The target is a DUF306 domain-containing protein from Shimia: MKAAITACALICATASASAAQSLIGTWTCARDTVQSTALSNVTFDANGRLNALVNITFLGVDQKVFAQARYRSDYVFEAGTLSDTPVGASINAFTIDGEDARKSDHAERLRMSLLDGAAGAAKVQFTSENYMLITPGGDPINCVRMK

The starting binder is an antibody Fv with a heavy and a light chain: VH: QVQLQQSDAELVKPGASVKISCKASGYTFTDYEMHWAKQKPEQGLEWIGYILLFDGVTKYNEKFKGKATLTADKSSSTAYMQLNSLTSEDSAVYFCKRGVRDHWGQGTTLTVSS VL: DIQMTQSPASLSVSVGETVTITCRASENIGRFLAWYQQKQGKSPQLLVYAASNLKDGVPSRFSGSGSGTQYSLKINSLQSEDFGSYYCQHFYGLPFTFGGGTRLEIK

The two are predicted to dock like this:
């Protein structure tokens, strides 16, 4: 009887130790794709809220297109898997060849893509307490913890 | 639990104004956006506009500019839509909706009758 | 404005049958499309977002498909609680136009 209780406690302790690394805090993240380069400041709150300020340079188009967006979601991080559900988004800046285009359909489409995107699961790998790699269903996101 | 409670049905005369409310509970009101839609009896839905509650930005369907005004009171977690210069064409059920992906209010019936 | 042409306008079918409702956009709207169900006297309820993603809690007999200008909502093995009206809506640009609706009646 006492041996069974001891074995259960040991198994639980080892599982807890493997989950010590934390997303919580603010990170600078970068993602490069064939269509865009994104640089963001991402904050994961203890209450399960993600806040991001994202700067996007679009590639592969004849015009120079830049955007800055704010993004909010509810996130869940379990067993090394990160997922989120969009809550809100706004477009702070949207320029086409240096001209303000925040009122354009392109800007609204970007905002909607942040909100209507499939809630996806991404794998998170911590290579140190200050560095993580987020692997969604596409190009990876490299994040460094901000001080 | 997320809930959007709209104000009661209204019976008003042509030329009047009405202010329909949408009280939110069960979530952080200012983190989301609020959309409004119109549905006339036995007809489809029309999108009126939205208000981004975190910064107050509004966008309108051009059809409803001058007709509808979207506001919110953060302290009471309530969104409002004011409709002006009412005619019989404004008789409809009006819905509020949180965000793009979910929750609708129960609807508010507006009847404009002389 | 982007026009959304929904068909059929009404449909009478029996429980257990498979139903397909279509929505055609006047221009390419990509994946920026949602489907809603509205029961008589009730508010609309989201079924599908981003053209093909089923909202959590919606029965798996519902599915959305399509891209570009052609979109479909399919209901396999229709149940008695599935009758009502169905609407598509795009989110490609302002205004966010709805389809004209499809009234689904049980035969």
């Amino acid at each position: 009887m006492k041996a069974a209780i001891t074995a259960c406690a040991l198994i639980c302790a080892t599982a807890s130790a493997s989950a010590a690394q934390s997303l919580i805090g603010t990170w600078t993240c970068a993602r490069d794709t064939v269509q865009s380069t994104a640089l963001s400041n991402v904050t994961f709150d203890a209450n399960g809220r993600l806040n991001a300020l994202v700067n996007i340079t679009f590639l592969g188009v004849d015009q120079k297109v830049f955007a800055q967006a704010r993004y909010r979601s509810d996130y869940v991080f379990e067993a090394g898997t990160l997922s989120d559900t969009p809550v809100g988004a706004s477009i702070n800046a949207f320029t086409i060849d240096g001209e303000d285009a925040r009122k354009s359909d392109h800007a609204e489409r970007l905002r909607m893509s942040l909100l209507d995107g499939a809630a996806g699961a991404a794998k998170v790998q911590f290579t140190s307490e200050n560095y993580m790699l987020i692997t969604p269903g596409g190009d990876p996101i490299n994040c460094v913890r901000m001080k | 639990q997320v809930q959007l409670q709209q104000s009661d049905a209204e019976l008003v005369k042509p030329g009047a104004s009405v202010k329909i409310s949408c009280k939110a509970s069960g979530y952080t009101f200012t983190d989301y956006e609020m959309h409004w839609a119109k549905q006339k009896p036995e007809q489809g839905l029309e999108w009126i506009g939205y208000i981004l509650l975190f910064d107050g930005v509004t966008k309108y369907n051009e059809k409803f500019k001058g007709k509808a005004t979207l506001t919110a009171d953060k302290s009471s977690s309530t969104a409002y839509m004011q409709l002006n210069s009412l005619t019989s064409e404004d008789s409809a059920v009006y819905f509020c909706k949180r965000g793009v992906r979910d929750h609708w209010g129960q609807g508010t019936t507006l009847t404009v009758s002389s | 404005d982007i026009q959304m042409t929904q068909s059929p306008a009404s449909l009478s079918v029996s429980v257990g049958e498979t139903v397909t409702i279509t929505c055609r956009a006047s221009e390419n709207i990509g994946r920026f499309l949602a489907w809603y169900q509205q029961k008589q006297g009730k508010s609309p309820q989201l079924l599908v977002y981003a053209a093909s993603n089923l909202k959590d809690g919606v029965p798996s007999r519902f599915s959305g498909s399509g891209s570009g200008t052609q979109y479909s909502l399919k209901i396999n093995s229709l149940q008695s609680e599935d009758f009502g009206s169905y609407y598509c809506q795009h989110f490609y640009g302002l205004p966010f136009t709805f389809g004209g609706g499809t009234r689904l009646e049980i035969k």

The site spans a target helix carrying E108, R109, R111, M112 and D116, the loop after it, and strands carrying R49, R70, R72 and T85 to S90. At the start, the heavy chain reaches both strands and helix, while the light chain rests on the helix.

Numbering runs sequentially along each chain rather than by an antibody scheme. Binder residues are marked heavy or light, and the parent is the best design so far. All structures and binding effects here are computed, not measured, and may be mistaken.

## Heavy D31S

Would heavy D31S hurt how this binder sticks to the target?

Result: Yes, it is predicted to hurt. In CDR-H1, heavy D31 forms a salt bridge with target R49. Serine keeps a hydrogen bond to that arginine but has no negative charge, which probably accounts for the loss. The starting design remains the parent.

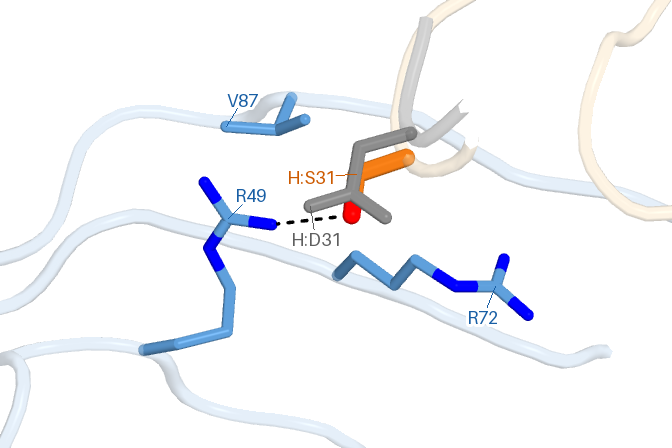
Heavy D31S near target R49, R72 and V87, with the old side chain gray, the new one orange and target residues blue. Only one of the repeated predictions is pictured each time, with dashes for its possible hydrogen bonds; the description keeps to bonds found in a majority of the models.

## Heavy D55Q/light G93V

Does the heavy D55Q/light G93V variant enhance binding?

Result: No, predicted binding falls sharply. In the parent, heavy D55 in CDR-H2 only grazes target S90, as light G93 in CDR-L3 does target D105. The variant cannot be placed reliably on the target, so its contacts offer no explanation. Both mutations are dropped.

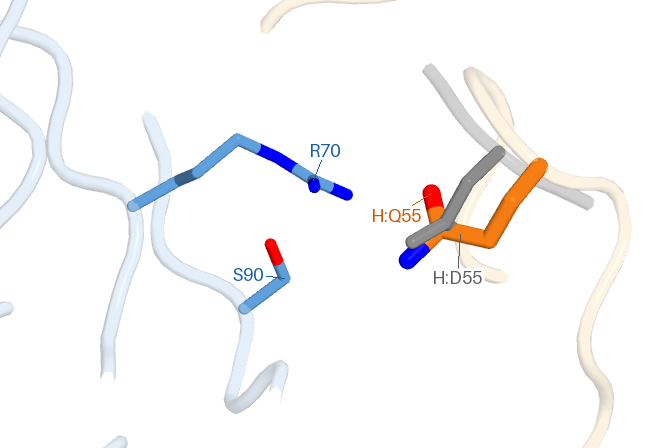
Heavy D55Q overlaid on the parent's pose, beside target R70 and S90.

## Heavy D31Y

Would the heavy D31Y variant bind less well than the parent?

Result: Yes, it is expected to bind less well. Tyrosine lies against target R49, R72 and V87, and heavy T28 gains a hydrogen bond to target R49. The salt bridge is gone, however, and the broader contact apparently cannot replace it. Aspartate stays.

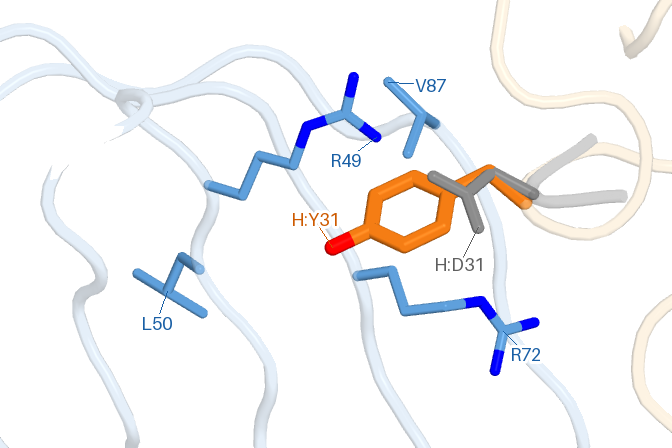
Heavy D31Y among target R49, L50, R72 and V87.

## Heavy D31N

Would heavy D31N weaken the binder's hold?

Result: Yes, it is predicted to weaken it greatly. Asparagine is close to aspartate in shape but neutral, and it trades the salt bridge with target R49 for contact with target V87. Lost charge is again the likely cause, though the contacts do not show why this costs more than serine or tyrosine. The parent stands.

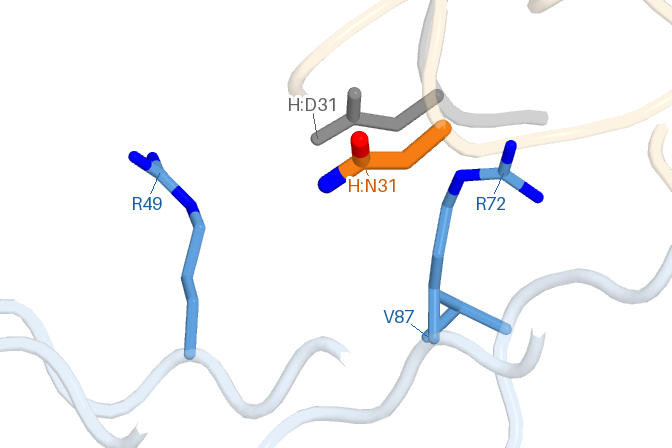
Heavy D31N with target R49, R72 and V87.

## Heavy E33F/light Y92K

Does heavy E33F/light Y92K improve binding?

Result: No, computed binding is far weaker, and the pair is discarded. No dependable pose emerges. Heavy E33F, in CDR-H1, removes the acid that pairs with target R111. Light Y92K, in CDR-L3, puts a positive charge where a ring lay against the positive target R109. Either could do harm, and their effects cannot be separated.

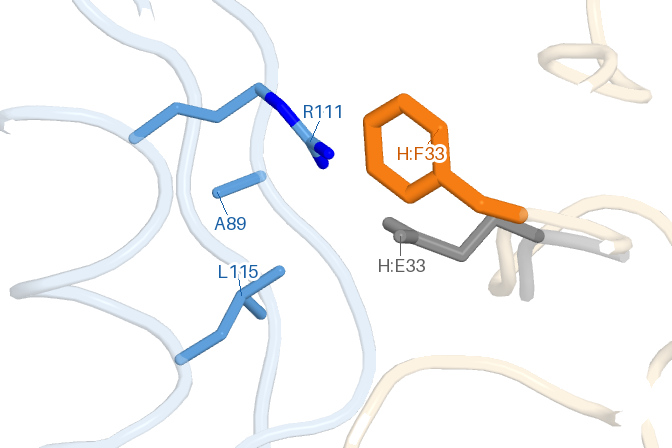
Heavy E33F overlaid on the parent's pose, near target A89, R111 and L115.

## Heavy D55T

Would the heavy D55T variant bind more weakly than the parent?

Result: Yes, far more weakly, by prediction. Heavy D55 only brushes target S90, yet with threonine the binder's placement becomes uncertain. So slight a contact does not explain the drop. Aspartate, which stays, may support the loop's shape or offer a useful charge near the arginine-rich strands.

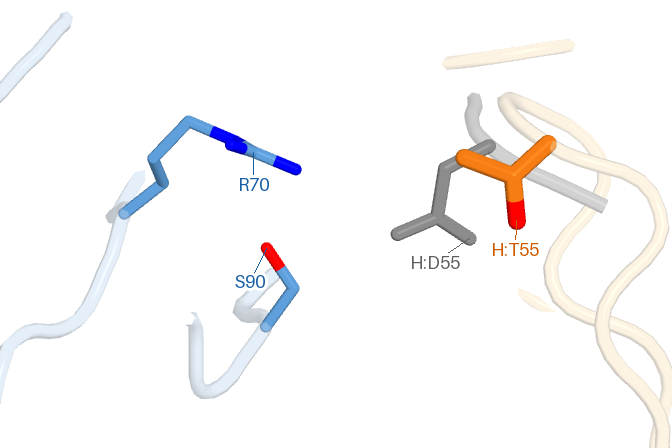
Heavy D55T laid onto the parent's pose, with target R70 and S90.

## Heavy D31N/light L94Y

Would heavy D31N/light L94Y hurt binding?

Result: Yes, the predicted loss is large. In the parent, heavy D31 pairs with target R49, and light L94 in CDR-L3 rests against target E108. The variant has no trustworthy pose. Since heavy D31N is already very costly alone, this says little about the tyrosine. Neither is kept.

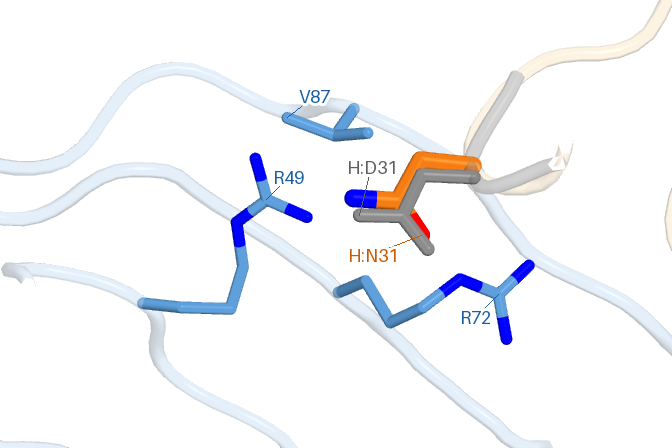
Heavy D31N from this variant, overlaid on the parent's pose near target R49, R72 and V87.

## Heavy D31S/K59N

Does the heavy D31S/K59N variant strengthen binding?

Result: No, modelled binding drops steeply, and the parent is retained. The variant's position on the target is unresolved. Heavy D31S alone is less damaging, which suggests that heavy K59N adds to the harm. The original CDR-H2 lysine only skims target R102 and K103, so the reason is unclear.

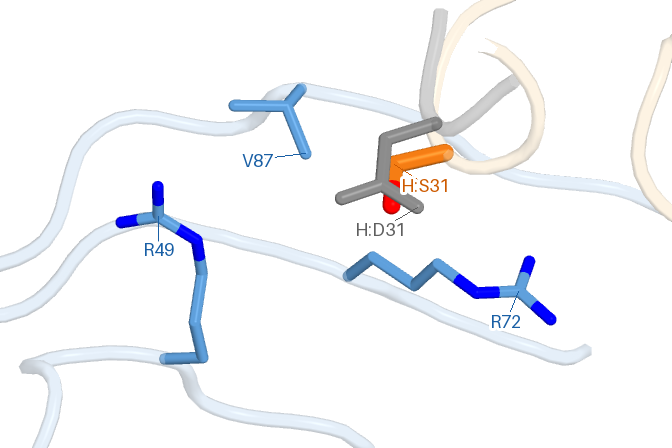
Heavy D31S from this variant, with target R49, R72 and V87.

## Heavy F54W

Would the heavy F54W variant bind less well than the parent?

Result: No, it is predicted to bind better. This CDR-H2 ring still covers target G88, A89 and S90, though it leaves target R72. Heavy D31 gains a backbone hydrogen bond with that arginine, and heavy V100 reaches target L115. Small residues leave a strand's surface open, which plausibly suits the broader ring. This variant becomes the parent.

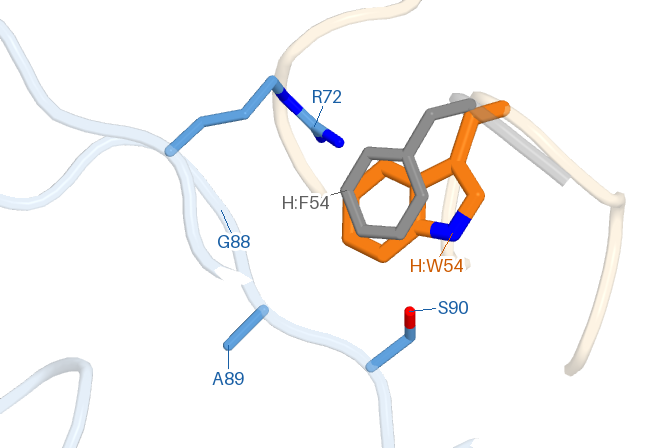
Heavy F54W beside target R72, G88, A89 and S90.

## Heavy Y32N/L52I

Would heavy Y32N/L52I loosen the binder's grip?

Result: Yes, that is the prediction. In CDR-H1, heavy Y32 sits against target V87, which the smaller asparagine scarcely reaches. In CDR-H2, heavy L52I exchanges a faint contact with target R111 for packing against target S90.

Heavy D31 now leans on target R72 but loses its backbone hydrogen bond there, and heavy R101 loses its bond to the target G117 backbone. Either mutation could be responsible, and both are dropped.

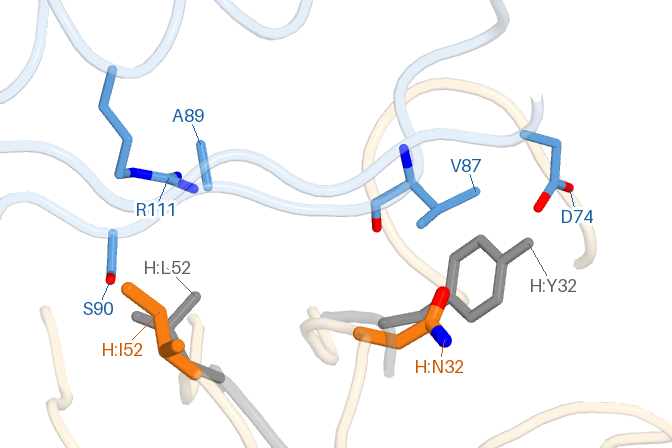
Heavy Y32N/L52I with target D74, V87, A89, S90 and R111.

## Light F91R/G93S

Does the light F91R/G93S variant enhance binding?

Result: Yes, it enhances predicted binding. In CDR-L3, light R91 preserves phenylalanine's contact with target M112 and adds packing and a salt bridge with target D116. Arginine suits such a spot because its long stem can meet methionine while its tip pairs with an acid.

Light position 93 has no steady contact before or after. Light F32 leaves target M112, and heavy R101 loses a hydrogen bond to the target L115 backbone. The new salt bridge may outweigh these losses, but neither mutation is tested alone. Both enter the parent.

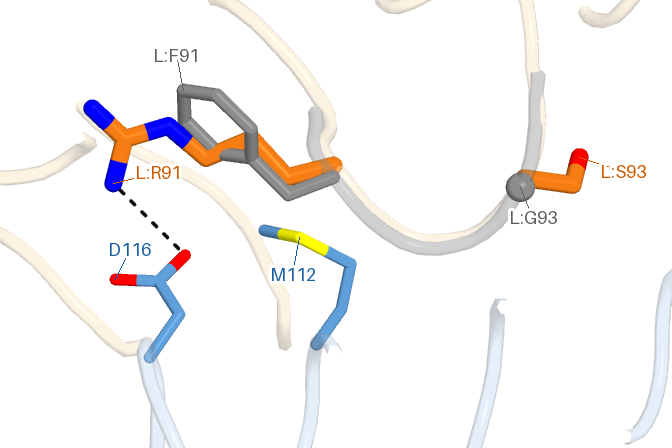
Light F91R/G93S with target M112 and D116.

## Heavy E33D

Would the heavy E33D variant hold the target less well than the parent?

Result: No, it is expected to bind about as well. The shorter acid still forms the salt bridge with target R111, suggesting that charge matters more here than length. Heavy W54 loses contact with target G88 and A89 at no evident cost. The parent keeps glutamate.

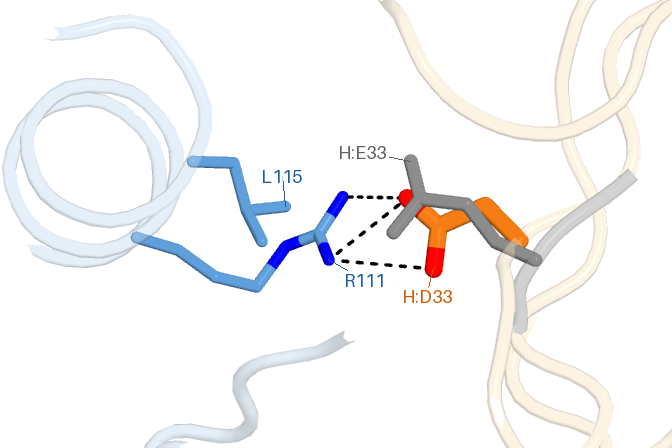
Heavy E33D near target R111 and L115.

## Light F32Q

Would light F32Q hurt how the binder sticks?

Result: No, it is predicted to have no real effect. In CDR-L1, light F32 touches target R109, S113 and D116, while glutamine retains only the last. The ring's extra contacts seem dispensable, but with nothing gained, the parent is unchanged.

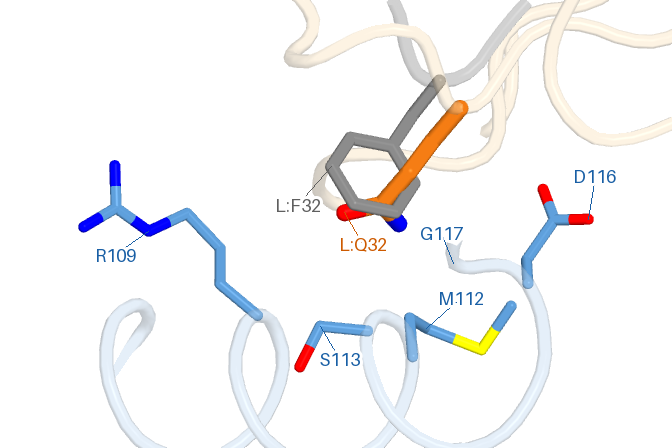
Light F32Q beside target R109, M112, S113, D116 and G117.

## Heavy L52N

Does heavy L52N improve binding?

Result: Yes, computed binding improves. Leucine hardly meets target R111, whereas asparagine hydrogen bonds to the backbone of target A89. Nearby, heavy D31 swaps its backbone hydrogen bond with target R72 for packing and a salt bridge, and heavy W54 reaches target R70. A small amide can pair with an exposed strand backbone, and may thereby seat the neighboring residues better. The mutation is carried forward.

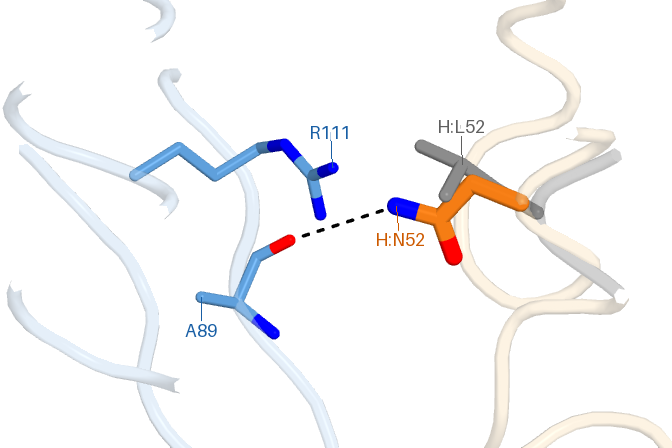
Heavy L52N with target A89 and R111.

## Heavy Y50Q/light S93T

Would the heavy Y50Q/light S93T variant bind less well than the parent?

Result: Yes, it is predicted to bind far less well. Heavy Y50 in CDR-H2 packs against and hydrogen bonds to both target E108 and R111, while glutamine keeps only a trace of contact with the arginine. Heavy N52 also loses its bond to target A89, and heavy D31 reverts to a backbone hydrogen bond with target R72.

Heavy K59 gains a salt bridge with target E108 but approaches the like charge of target R111. Light S93T trades a glancing contact with target R109 for packing against target D105. Losing the tyrosine is a plausible cause, though it is not isolated. Neither mutation is kept.

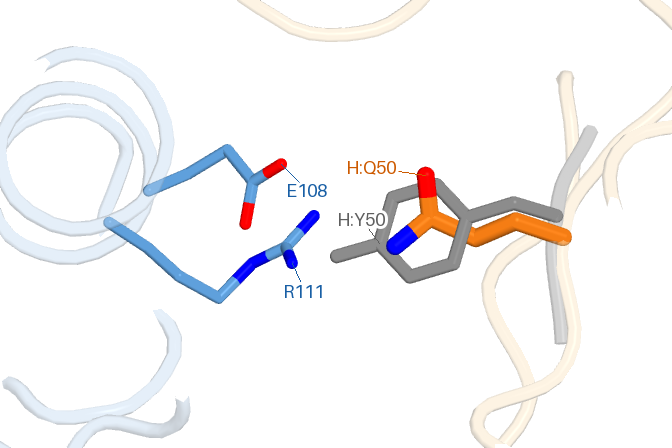
Heavy Y50Q beside target E108 and R111.

## What the target wants

The best design carries heavy L52N/F54W and light F91R/G93S, and is predicted to bind far better than the start: VH: QVQLQQSDAELVKPGASVKISCKASGYTFTDYEMHWAKQKPEQGLEWIGYINLWDGVTKYNEKFKGKATLTADKSSSTAYMQLNSLTSEDSAVYFCKRGVRDHWGQGTTLTVSS VL: DIQMTQSPASLSVSVGETVTITCRASENIGRFLAWYQQKQGKSPQLLVYAASNLKDGVPSRFSGSGSGTQYSLKINSLQSEDFGSYYCQHRYSLPFTFGGGTRLEIK

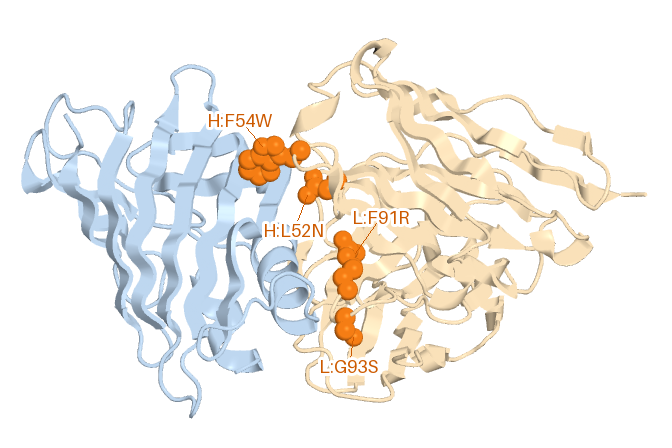
The final complex, with the target pale blue, the binder pale orange and side chains that differ from the start as orange spheres.

The predictions favor acids facing the target's arginines: aspartate at heavy 31 for R49 and R72, and either glutamate or aspartate at heavy 33 for R111. Along the strands, they favor tryptophan at heavy 54 over target G88 to S90, asparagine at heavy 52 for the target A89 backbone, and aspartate at heavy 55, which ends up hydrogen bonded to target S90.

Paired mutations give less certain support for tyrosine at heavy 32 against target V87, tyrosine at heavy 50 across target E108 and R111, and arginine at light 91 across target M112 and D116. Light 32 accepts either phenylalanine or glutamine.

The changes to avoid, by these predictions, are neutral residues at heavy 31, threonine at heavy 55 and, more tentatively, removing the acid at heavy 33 or replacing the interface tyrosines.